# Editing a helical minibinder against an SLH domain

An exposed protein surface that mixes hydrophobic side chains with charges and amides sets a binder two tasks at once. It must cover the greasy groups, and it must offer a partner to each polar group that it shields from water. The site studied here, formed by helices and loops of an SLH domain-containing protein from Atopobiaceae, posed this problem to a 70-residue minibinder.

Target sequence: MSGYEDGSFGPSKSLARAELAQMLYNRAGNPATNPSDVEKYFSDCDSELFYAKAVAWCAKNGYMRGYDNGKFGPTDVMTREQLAMVLWRMDGSPKVTQDLSSYPDASSISSNMVDAMKWAVKKGAIKGVESNGAKKLDPQGKLERSQAATIFMRLYA

Starting binder sequence: NEILEELKTVAGNFADALEDLKKFIRFRKRKIKKGASKKMDKEDIDNLEGIGFNFMMITLQFAQIVAKVQ

Folding the sequences together gives this model.
Amino acid sequence: MSGYEDGSFGPSKSLARAELAQMLYNRAGNPATNPSDVEKYFSDCDSELFYAKAVAWCAKNGYMRGYDNGKFGPTDVMTREQLAMVLWRMDGSPKVTQDLSSYPDASSISSNMVDAMKWAVKKGAIKGVESNGAKKLDPQGKLERSQAATIFMRLYA
Amino acid sequence: NEILEELKTVAGNFADALEDLKKFIRFRKRKIKKGASKKMDKEDIDNLEGIGFNFMMITLQFAQIVAKVQ
């Protein structure tokens, strides 16, 4: 559930897109990447900021592609289905069989992210959230930093 | 041998994060020298928060390695 801390890193704070890119980059072993490349990919990114190498690396590998308008949205918050999509791409976009009909909100998953959500549930990365005695996927829910850390541990521990 | 490679990865991640913090300090010094406000703007706050979050995640990565050797 959400936690509260006296400090700048609050675990209940929403995860920014650039922070996810940095988590992926760290896990990959900080591959050699020119930070100036981030400005070649995205008009709203700055090669001098912490995320520059990570975002450029994610874009180069197709893990995070940005928006149709040439922007990445480095401070935009992530949703749970968007995280599933990124992680699914990193795993090679495998097709899996996974029934989601037991989740009452399965129809709210964006149509292009259904395969990623099936994969994430099958891998145990997304386990659902309790709501009124039922487990929901909450695909449009904003992703908290602590939830992202938990999902990474489930997949990569 | 596998543990050693994981430690090298974490050490590299910490070195990169430290360089980001050092760069942020240099940026703040330049802004203050040019007469900028003592208050940090949103871009500076976001950058500093991102640097701090990165250190926290690398620390968790390191803790996982330590758990393997216990």

All structures and binding effects described here came from computational prediction, and none was measured in a laboratory.

In the starting model, binder helix 2 laid F53 and M57 against the target's helices, while N47 and I51 met the target loop carrying L49 and F50. Binder helix 1 contributed N13, D16 and D20. A script chose the edits, and each step was built on and compared with the current lead, the best design up to that point.

## 1. N13→S and G50→D

The edits N13→S and G50→D were computed to be strongly unfavorable. Binder N13, on helix 1, had rested on target N26 and hydrogen bonded to its backbone and to target N30. Binder G50, on helix 2, had only grazed target E19 and F50.

The variant yielded no reliable bound structure, so its contacts could not be read. Serine may have been too short to replace the amide, or aspartate may have brought bulk and negative charge too near target E19. Both edits were dropped.

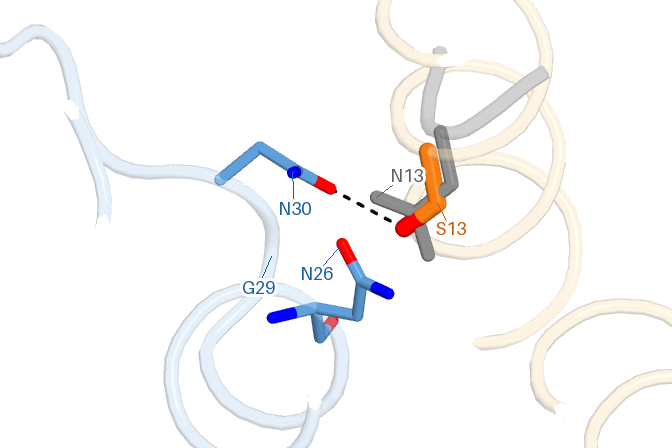
Binder N13→S near target N26, G29 and N30, with the old side chain in gray, the new one in orange and target residues in blue. Dashes in these pictures mark polar contacts in a single prediction; the text follows the consensus of the predictions, so the two can differ.

## 2. K23→M and F53→M

With K23→M and F53→M, the design underperformed in silico by a wide margin. Binder K23 had only brushed target S47 and E48, whereas binder F53 had nestled among target L15, E19, M23 and R145.

The model could not place this variant with confidence. Loss of the ring was the likelier cause, since flexible methionine lacks its broad, rigid face, although the pairing left that unproven. The starting design remained the current lead.

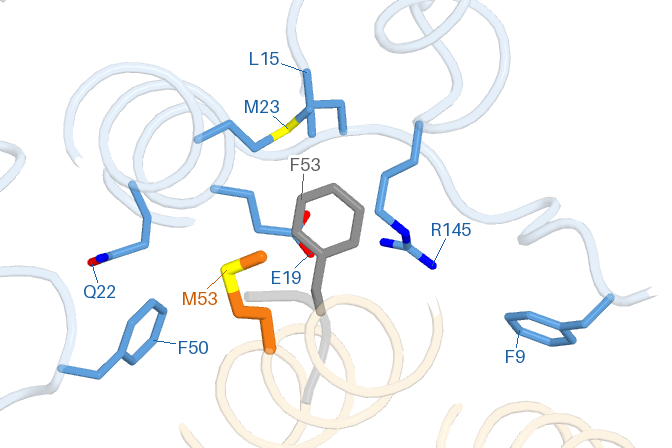
Binder F53→M with target F9, L15, E19, Q22, M23, F50 and R145.

## 3. N47→L and E49→S

N47→L together with E49→S, both on helix 2, was computed to be highly unfavorable. Binder N47 had lain against target L49 and hydrogen bonded to the backbone of target F50. Binder E49 had formed a salt bridge with target K13.

No dependable binding arrangement emerged. Leucine cannot make a side-chain hydrogen bond and serine cannot make a salt bridge, so either loss might have mattered. The pair was discarded.

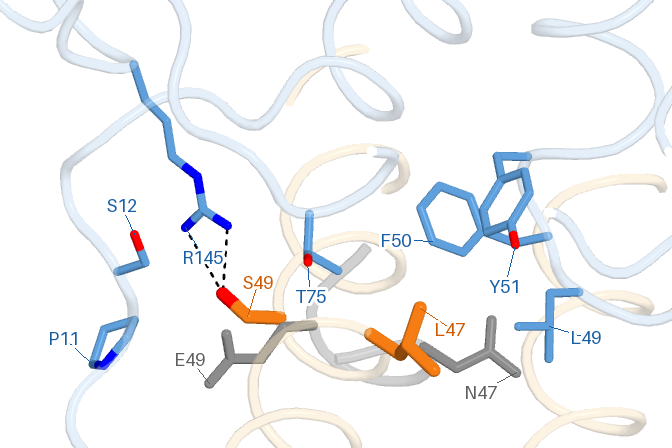
Binder E49→S and N47→L with target P11, S12, L49, F50, Y51, T75 and R145.

## 4. N47→S

On its own, N47→S underperformed the current lead in silico. Binder S47 scarcely reached target L49 and F50, and the hydrogen bond to the loop backbone was gone. Elsewhere, binder L60 gained contact with target M153.

Serine retained polarity but was shorter, which suggested that this position needed the reach of asparagine as well as its ability to hydrogen bond. N47 stayed.

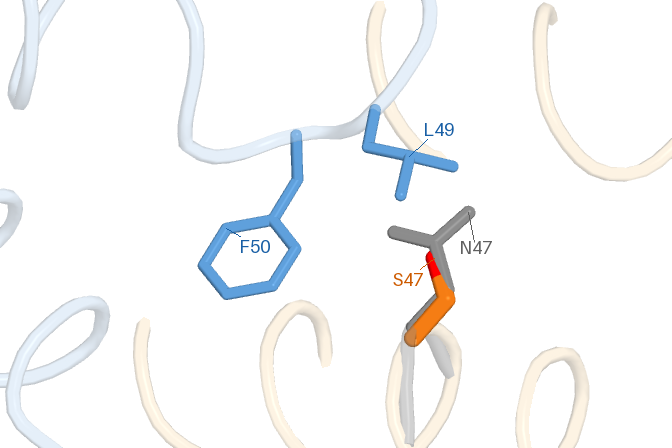
Binder N47→S beside target L49 and F50.

## 5. D16→N and I45→S

The combination of D16→N and I45→S was computed to be favorable. On helix 1, binder D16 had formed a salt bridge with target K53. N16 instead hydrogen bonded to target K53 and N30 and lay against N30. Binder position 45 made no lasting target contact with either side chain, while binder E49 gained packing and a salt bridge with target R145.

An amide can both donate and accept hydrogen bonds, which may have suited a spot between a lysine and an asparagine. The benefit could not be assigned to one edit, and both entered the current lead.

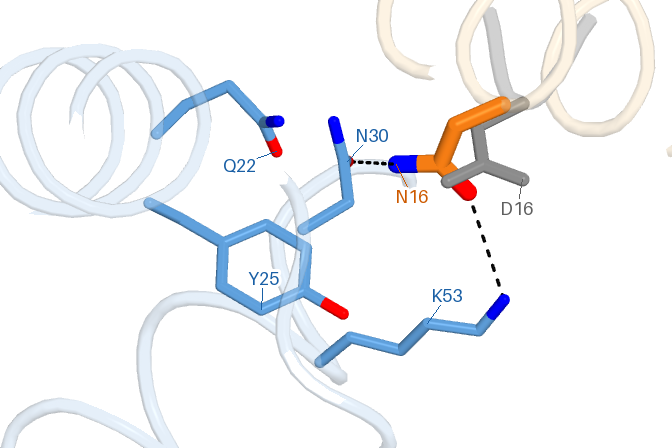
Binder D16→N with target Q22, Y25, N30 and K53.

## 6. T9→I

T9→I was computed to be essentially neutral. Binder T9, early in helix 1, had skimmed target N26, G29 and N30, and isoleucine settled against G29. A glycine offers little surface to bury, which may explain why closer contact brought no predicted gain. Threonine was retained.

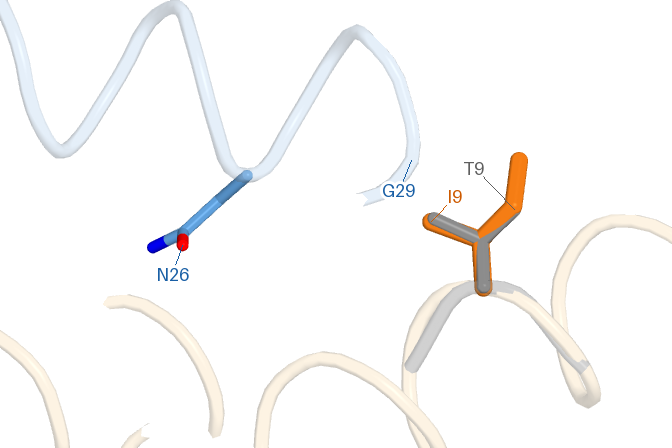
Binder T9→I near target N26 and G29.

## 7. S45→K and N47→L

The design carrying S45→K and N47→L underperformed severely in silico. Binder position 45 still had no persistent target contact. Binder L47 lay against target L49 and F50 but lacked the hydrogen bond that N47 had made to the F50 backbone. Binder E49 also lost its packing on target R145, and binder E43 no longer sat near target D46.

The lysine's share was unknown, but every replacement of N47 had now accompanied a setback. Hydrophobic contact apparently could not substitute for a polar group reaching the loop backbone. Neither edit was kept.

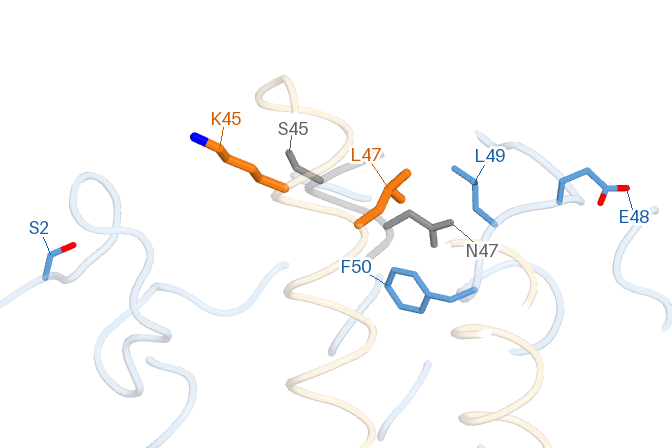
Binder N47→L and S45→K with target S2, E48, L49 and F50.

## 8. E43→K and M57→R

E43→K paired with M57→R was computed to be very unfavorable. Binder E43 had touched target L49 while sitting near the like-charged target D46. Lysine kept the L49 contact and formed a salt bridge with D46. Binder M57 had covered target M23 and A149, but arginine retained only M23.

Placing a charged group on that nonpolar patch plausibly cost more than the new salt bridge returned, though the edits were not separated. The current lead was unchanged.

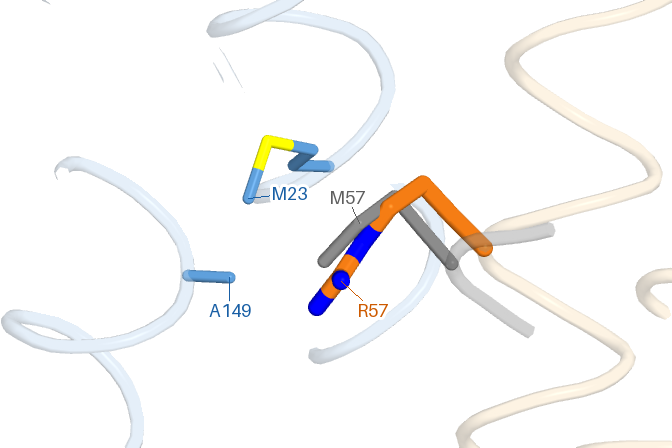
Binder M57→R beside target M23 and A149.

## 9. D20→S and E49→S

With D20→S and E49→S, the design outperformed the current lead in silico. Binder position 20 rested on target F50 before and after. Binder E49 had packed against and formed salt bridges with target K13 and R145. S49 hydrogen bonded to both, and its backbone also bonded to R145. In addition, the backbone of binder T9 bonded to target N30, and binder D46 met target T75.

A shorter residue may have let helix 2 sit closer, and removing a charge beside the F50 ring may also have helped. Both edits were carried forward. The presence of S49 in this design pointed to N47→L as the likelier problem in step 3.

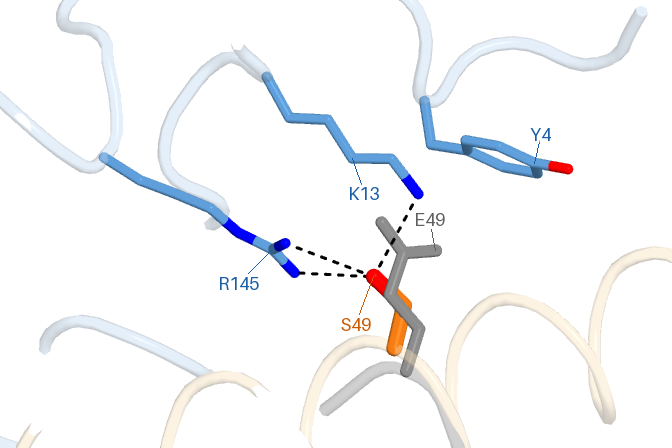
Binder E49→S with target Y4, K13 and R145.

## 10. K42→E and F53→V

K42→E with F53→V was computed to be deeply unfavorable. Binder K42 had no consistent target contact, while F53 occupied its place among target L15, E19, M23 and R145. The prediction gave no trustworthy complex.

Valine is hydrophobic but probably far too small to fill that space. Together with step 2, this suggested a need for the ring's size and shape. The edits were set aside.

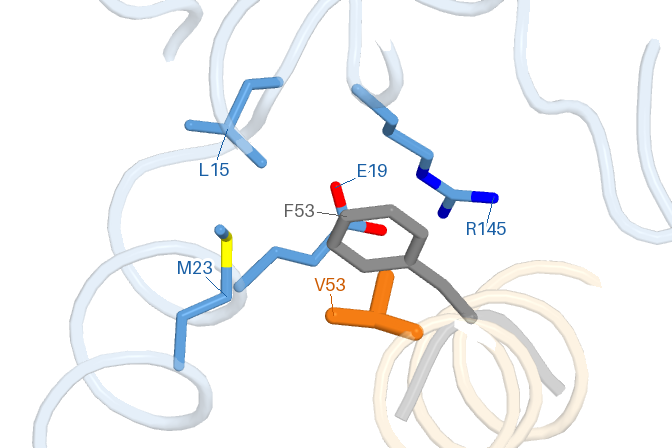
Binder F53→V with target L15, E19, M23 and R145.

## 11. E43→Y and N54→P

Introducing E43→Y and N54→P made the design underperform sharply in silico. Binder Y43 kept the contact with target L49 and replaced the charge repulsion with a hydrogen bond to target D46. Binder N54 had leaned on target Q22 and bonded to target N26, but proline hardly touched either.

The hydrogen bonds from binder T9 to target N30 and from binder N13 to the target N26 backbone also vanished, although binder N16 and M56 gained packing on target N30 and R145, respectively. Proline lacks a backbone NH and may have distorted helix 2, making it the likelier cause. Both edits were dropped.

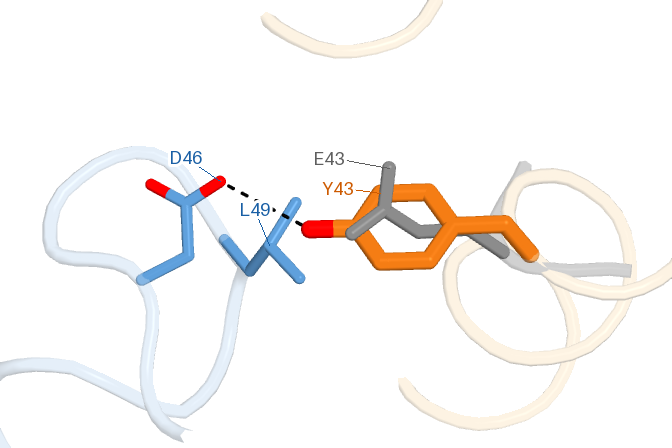
Binder E43→Y beside target D46 and L49.

## 12. Q64→R

Q64→R performed about level with the current lead in silico. Late in helix 2, binder Q64 had made glancing contact with target M153 and A157, and the longer arginine lay against both. This added contact at the rim, with no salt bridge to accompany it, seemed to matter little. Glutamine stayed.

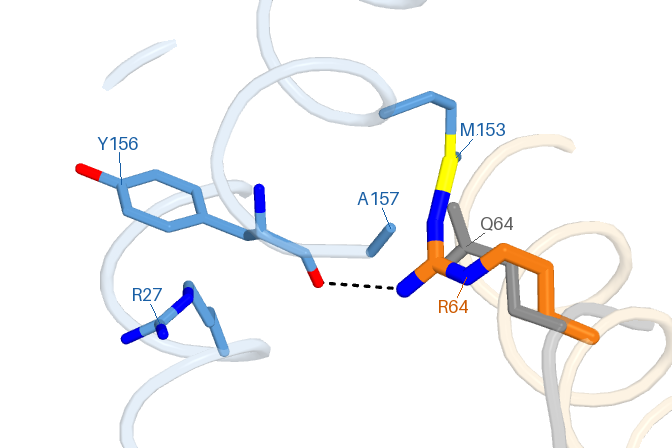
Binder Q64→R with nearby residues including target M153, Y156 and A157.

## 13. G12→E and S49→E

The edits G12→E and S49→E were computed to be unfavorable. Binder G12 had barely reached target N30, and glutamate only grazed G29 and N30. Binder E49 restored the salt bridges to target K13 and R145, packed on both, and touched and hydrogen bonded to target Y4. However, it lost the backbone hydrogen bond to R145, and binder T9 lost its bond to target N30.

The result agreed with step 9 in suggesting that a close fit at position 49 mattered more than salt bridges, although G12→E could have contributed. Neither edit was adopted.

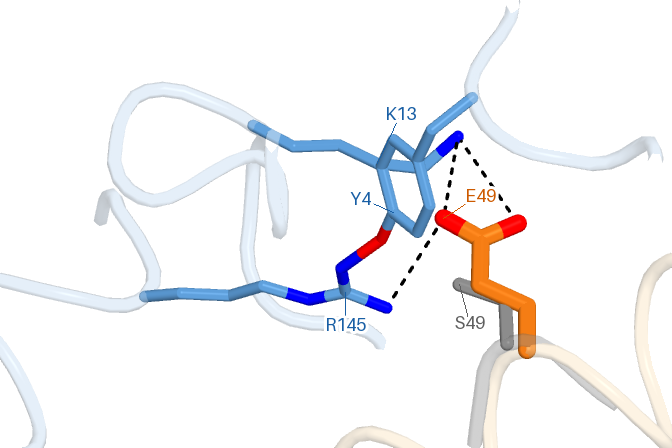
Binder S49→E with target Y4, K13 and R145.

## 14. F27→R

The single edit F27→R outperformed the current lead in silico. Binder F27, on helix 1, had made no sustained target contact. Arginine formed salt bridges with target D46 and E48 and lay along target L49. Binder R30 also gained a salt bridge with E48, while the bond from binder T9 to target N30 was lost.

Arginine's long stem and positive tip appeared well matched to a loop presenting a leucine beside acidic residues. R27 joined the current lead.

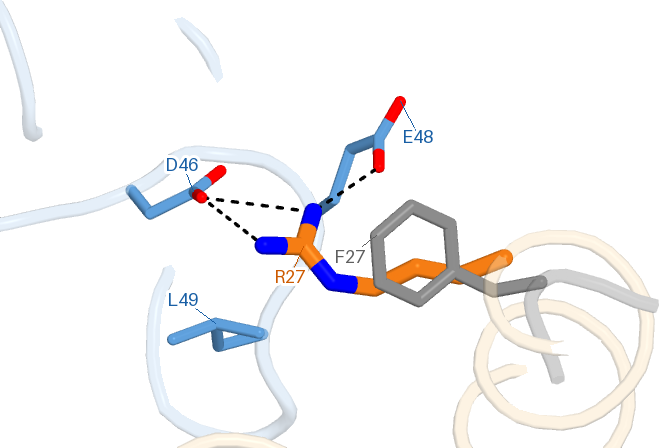
Binder F27→R with target D46, E48 and L49.

## 15. K42→E and S49→D

K42→E combined with S49→D was computed to make little difference. Binder position 42 remained without a stable target contact. In the current lead, binder S49 had bonded to target K13 and R145 and also reached the backbone of target S8 and the side of F9. Aspartate exchanged these contacts for salt bridges with K13 and R145, while approaching the like-charged target E19.

The gains and losses may have canceled, and a short acid seemed tolerable here. Neither edit was kept. The apparent tolerance of K42→E also strengthened the case against F53→V in step 10.

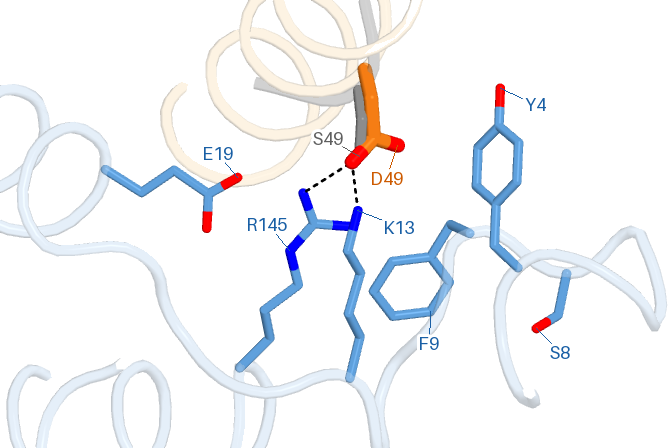
Binder S49→D with target Y4, S8, F9, K13, E19 and R145.

## 16. K42→Q

K42→Q left performance in silico about the same. Neither lysine nor glutamine at this helix 2 position held a target contact, consistent with a site that accepts varied polar residues. The backbone bond from binder T9 to target N30 reappeared without evident benefit. K42 was retained.

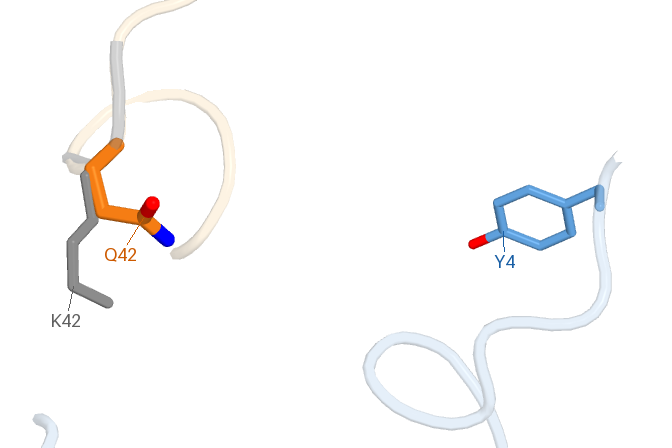
Binder K42→Q shown with target Y4.

## 17. E43→L and N54→L

The pair E43→L and N54→L underperformed in silico. Binder L43 kept its contact with target L49 and removed the repulsion with target D46. Binder L54 lay against target Q22 and F50 but gave up the hydrogen bond to target N26.

As with proline, losing that bond was a plausible cost. Position 43 remained unresolved, because each of its replacements had come with a second edit. The current lead stood.

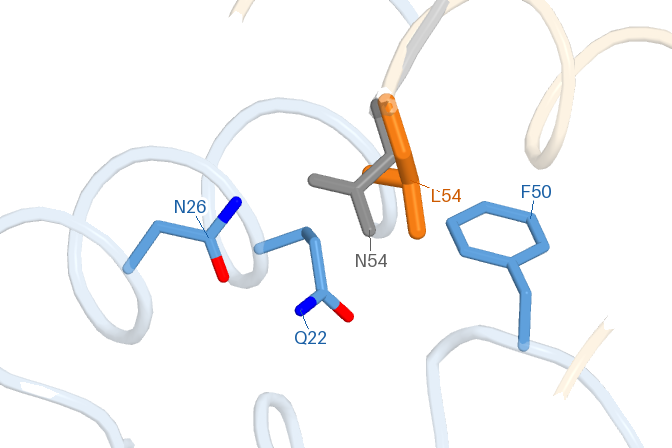
Binder N54→L with target Q22, N26 and F50.

## 18. K23→L

K23→L was computed to be roughly neutral. Binder K23 had only skirted target P35, S47 and E48, and leucine rested against E48. The lysine had made no salt bridge there, so there was probably little to lose. This tolerance of a nonpolar residue pointed further toward F53→M as the problem in step 2. The edit was not adopted.

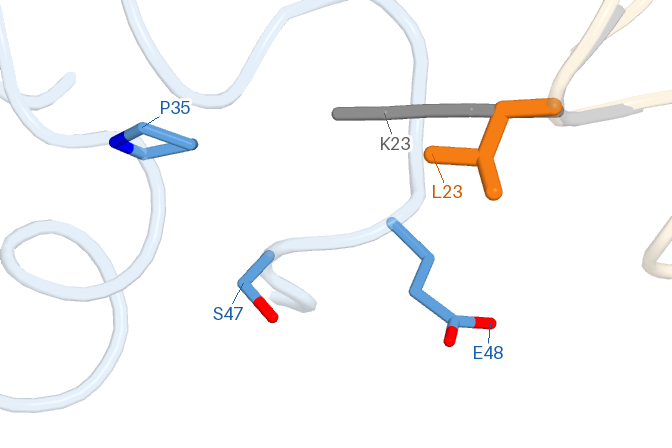
Binder K23→L near target P35, S47 and E48.

## The final design

The best design overall came from step 14 and carried D16→N, D20→S, F27→R, I45→S and E49→S. It outperformed the starting binder in silico by a large margin, and its interface was predicted with confidence. N16 was no longer among its steady contacts, so the bonds seen in step 5 warranted caution.

Final binder sequence: NEILEELKTVAGNFANALESLKKFIRRRKRKIKKGASKKMDKEDSDNLSGIGFNFMMITLQFAQIVAKVQ

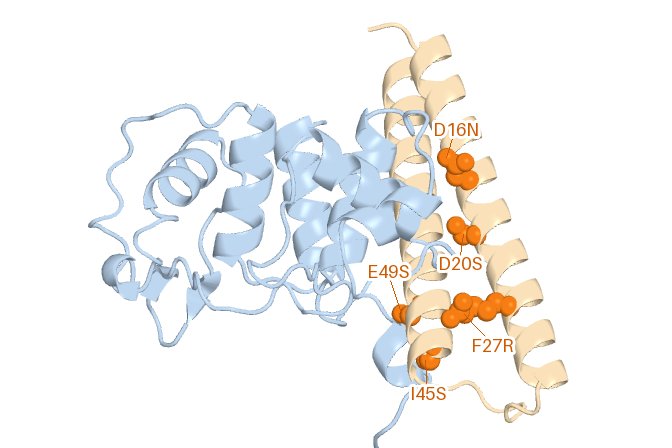
The whole final complex, with the target in pale blue, the binder in pale orange and the side chains that differ from the start as orange spheres.

## What this target wants from a binder

The predictions favored a hydrophobic center on binder helix 2: a large aromatic ring at 53 against target L15, E19, M23 and R145, and methionine at 57 over target M23 and A149. Binder L60 and Q64 extended this surface to target M153, while I51 and S20 met target F50.

Around that center, they favored well-placed polar groups. Binder N47 bonded to the target F50 backbone, and N13 and N54 engaged target N26, although only N47 was tested alone. A short polar residue at binder 49 suited target K13 and R145, with serine carried forward and aspartate comparable. The clearest isolated gain was arginine at binder 27, facing the acidic target residues D46 and E48.

The predictions argued against shrinking F53, placing a charge at 57, putting proline in helix 2, or replacing the interface asparagines with serine or leucine, though most of this evidence came from paired edits. The substitutions tested singly at binder 9, 23, 42 and 64 changed little. Added contact or a new salt bridge did not by itself ensure better predicted binding, and the favored designs all preserved the hydrophobic center and the asparagines around it.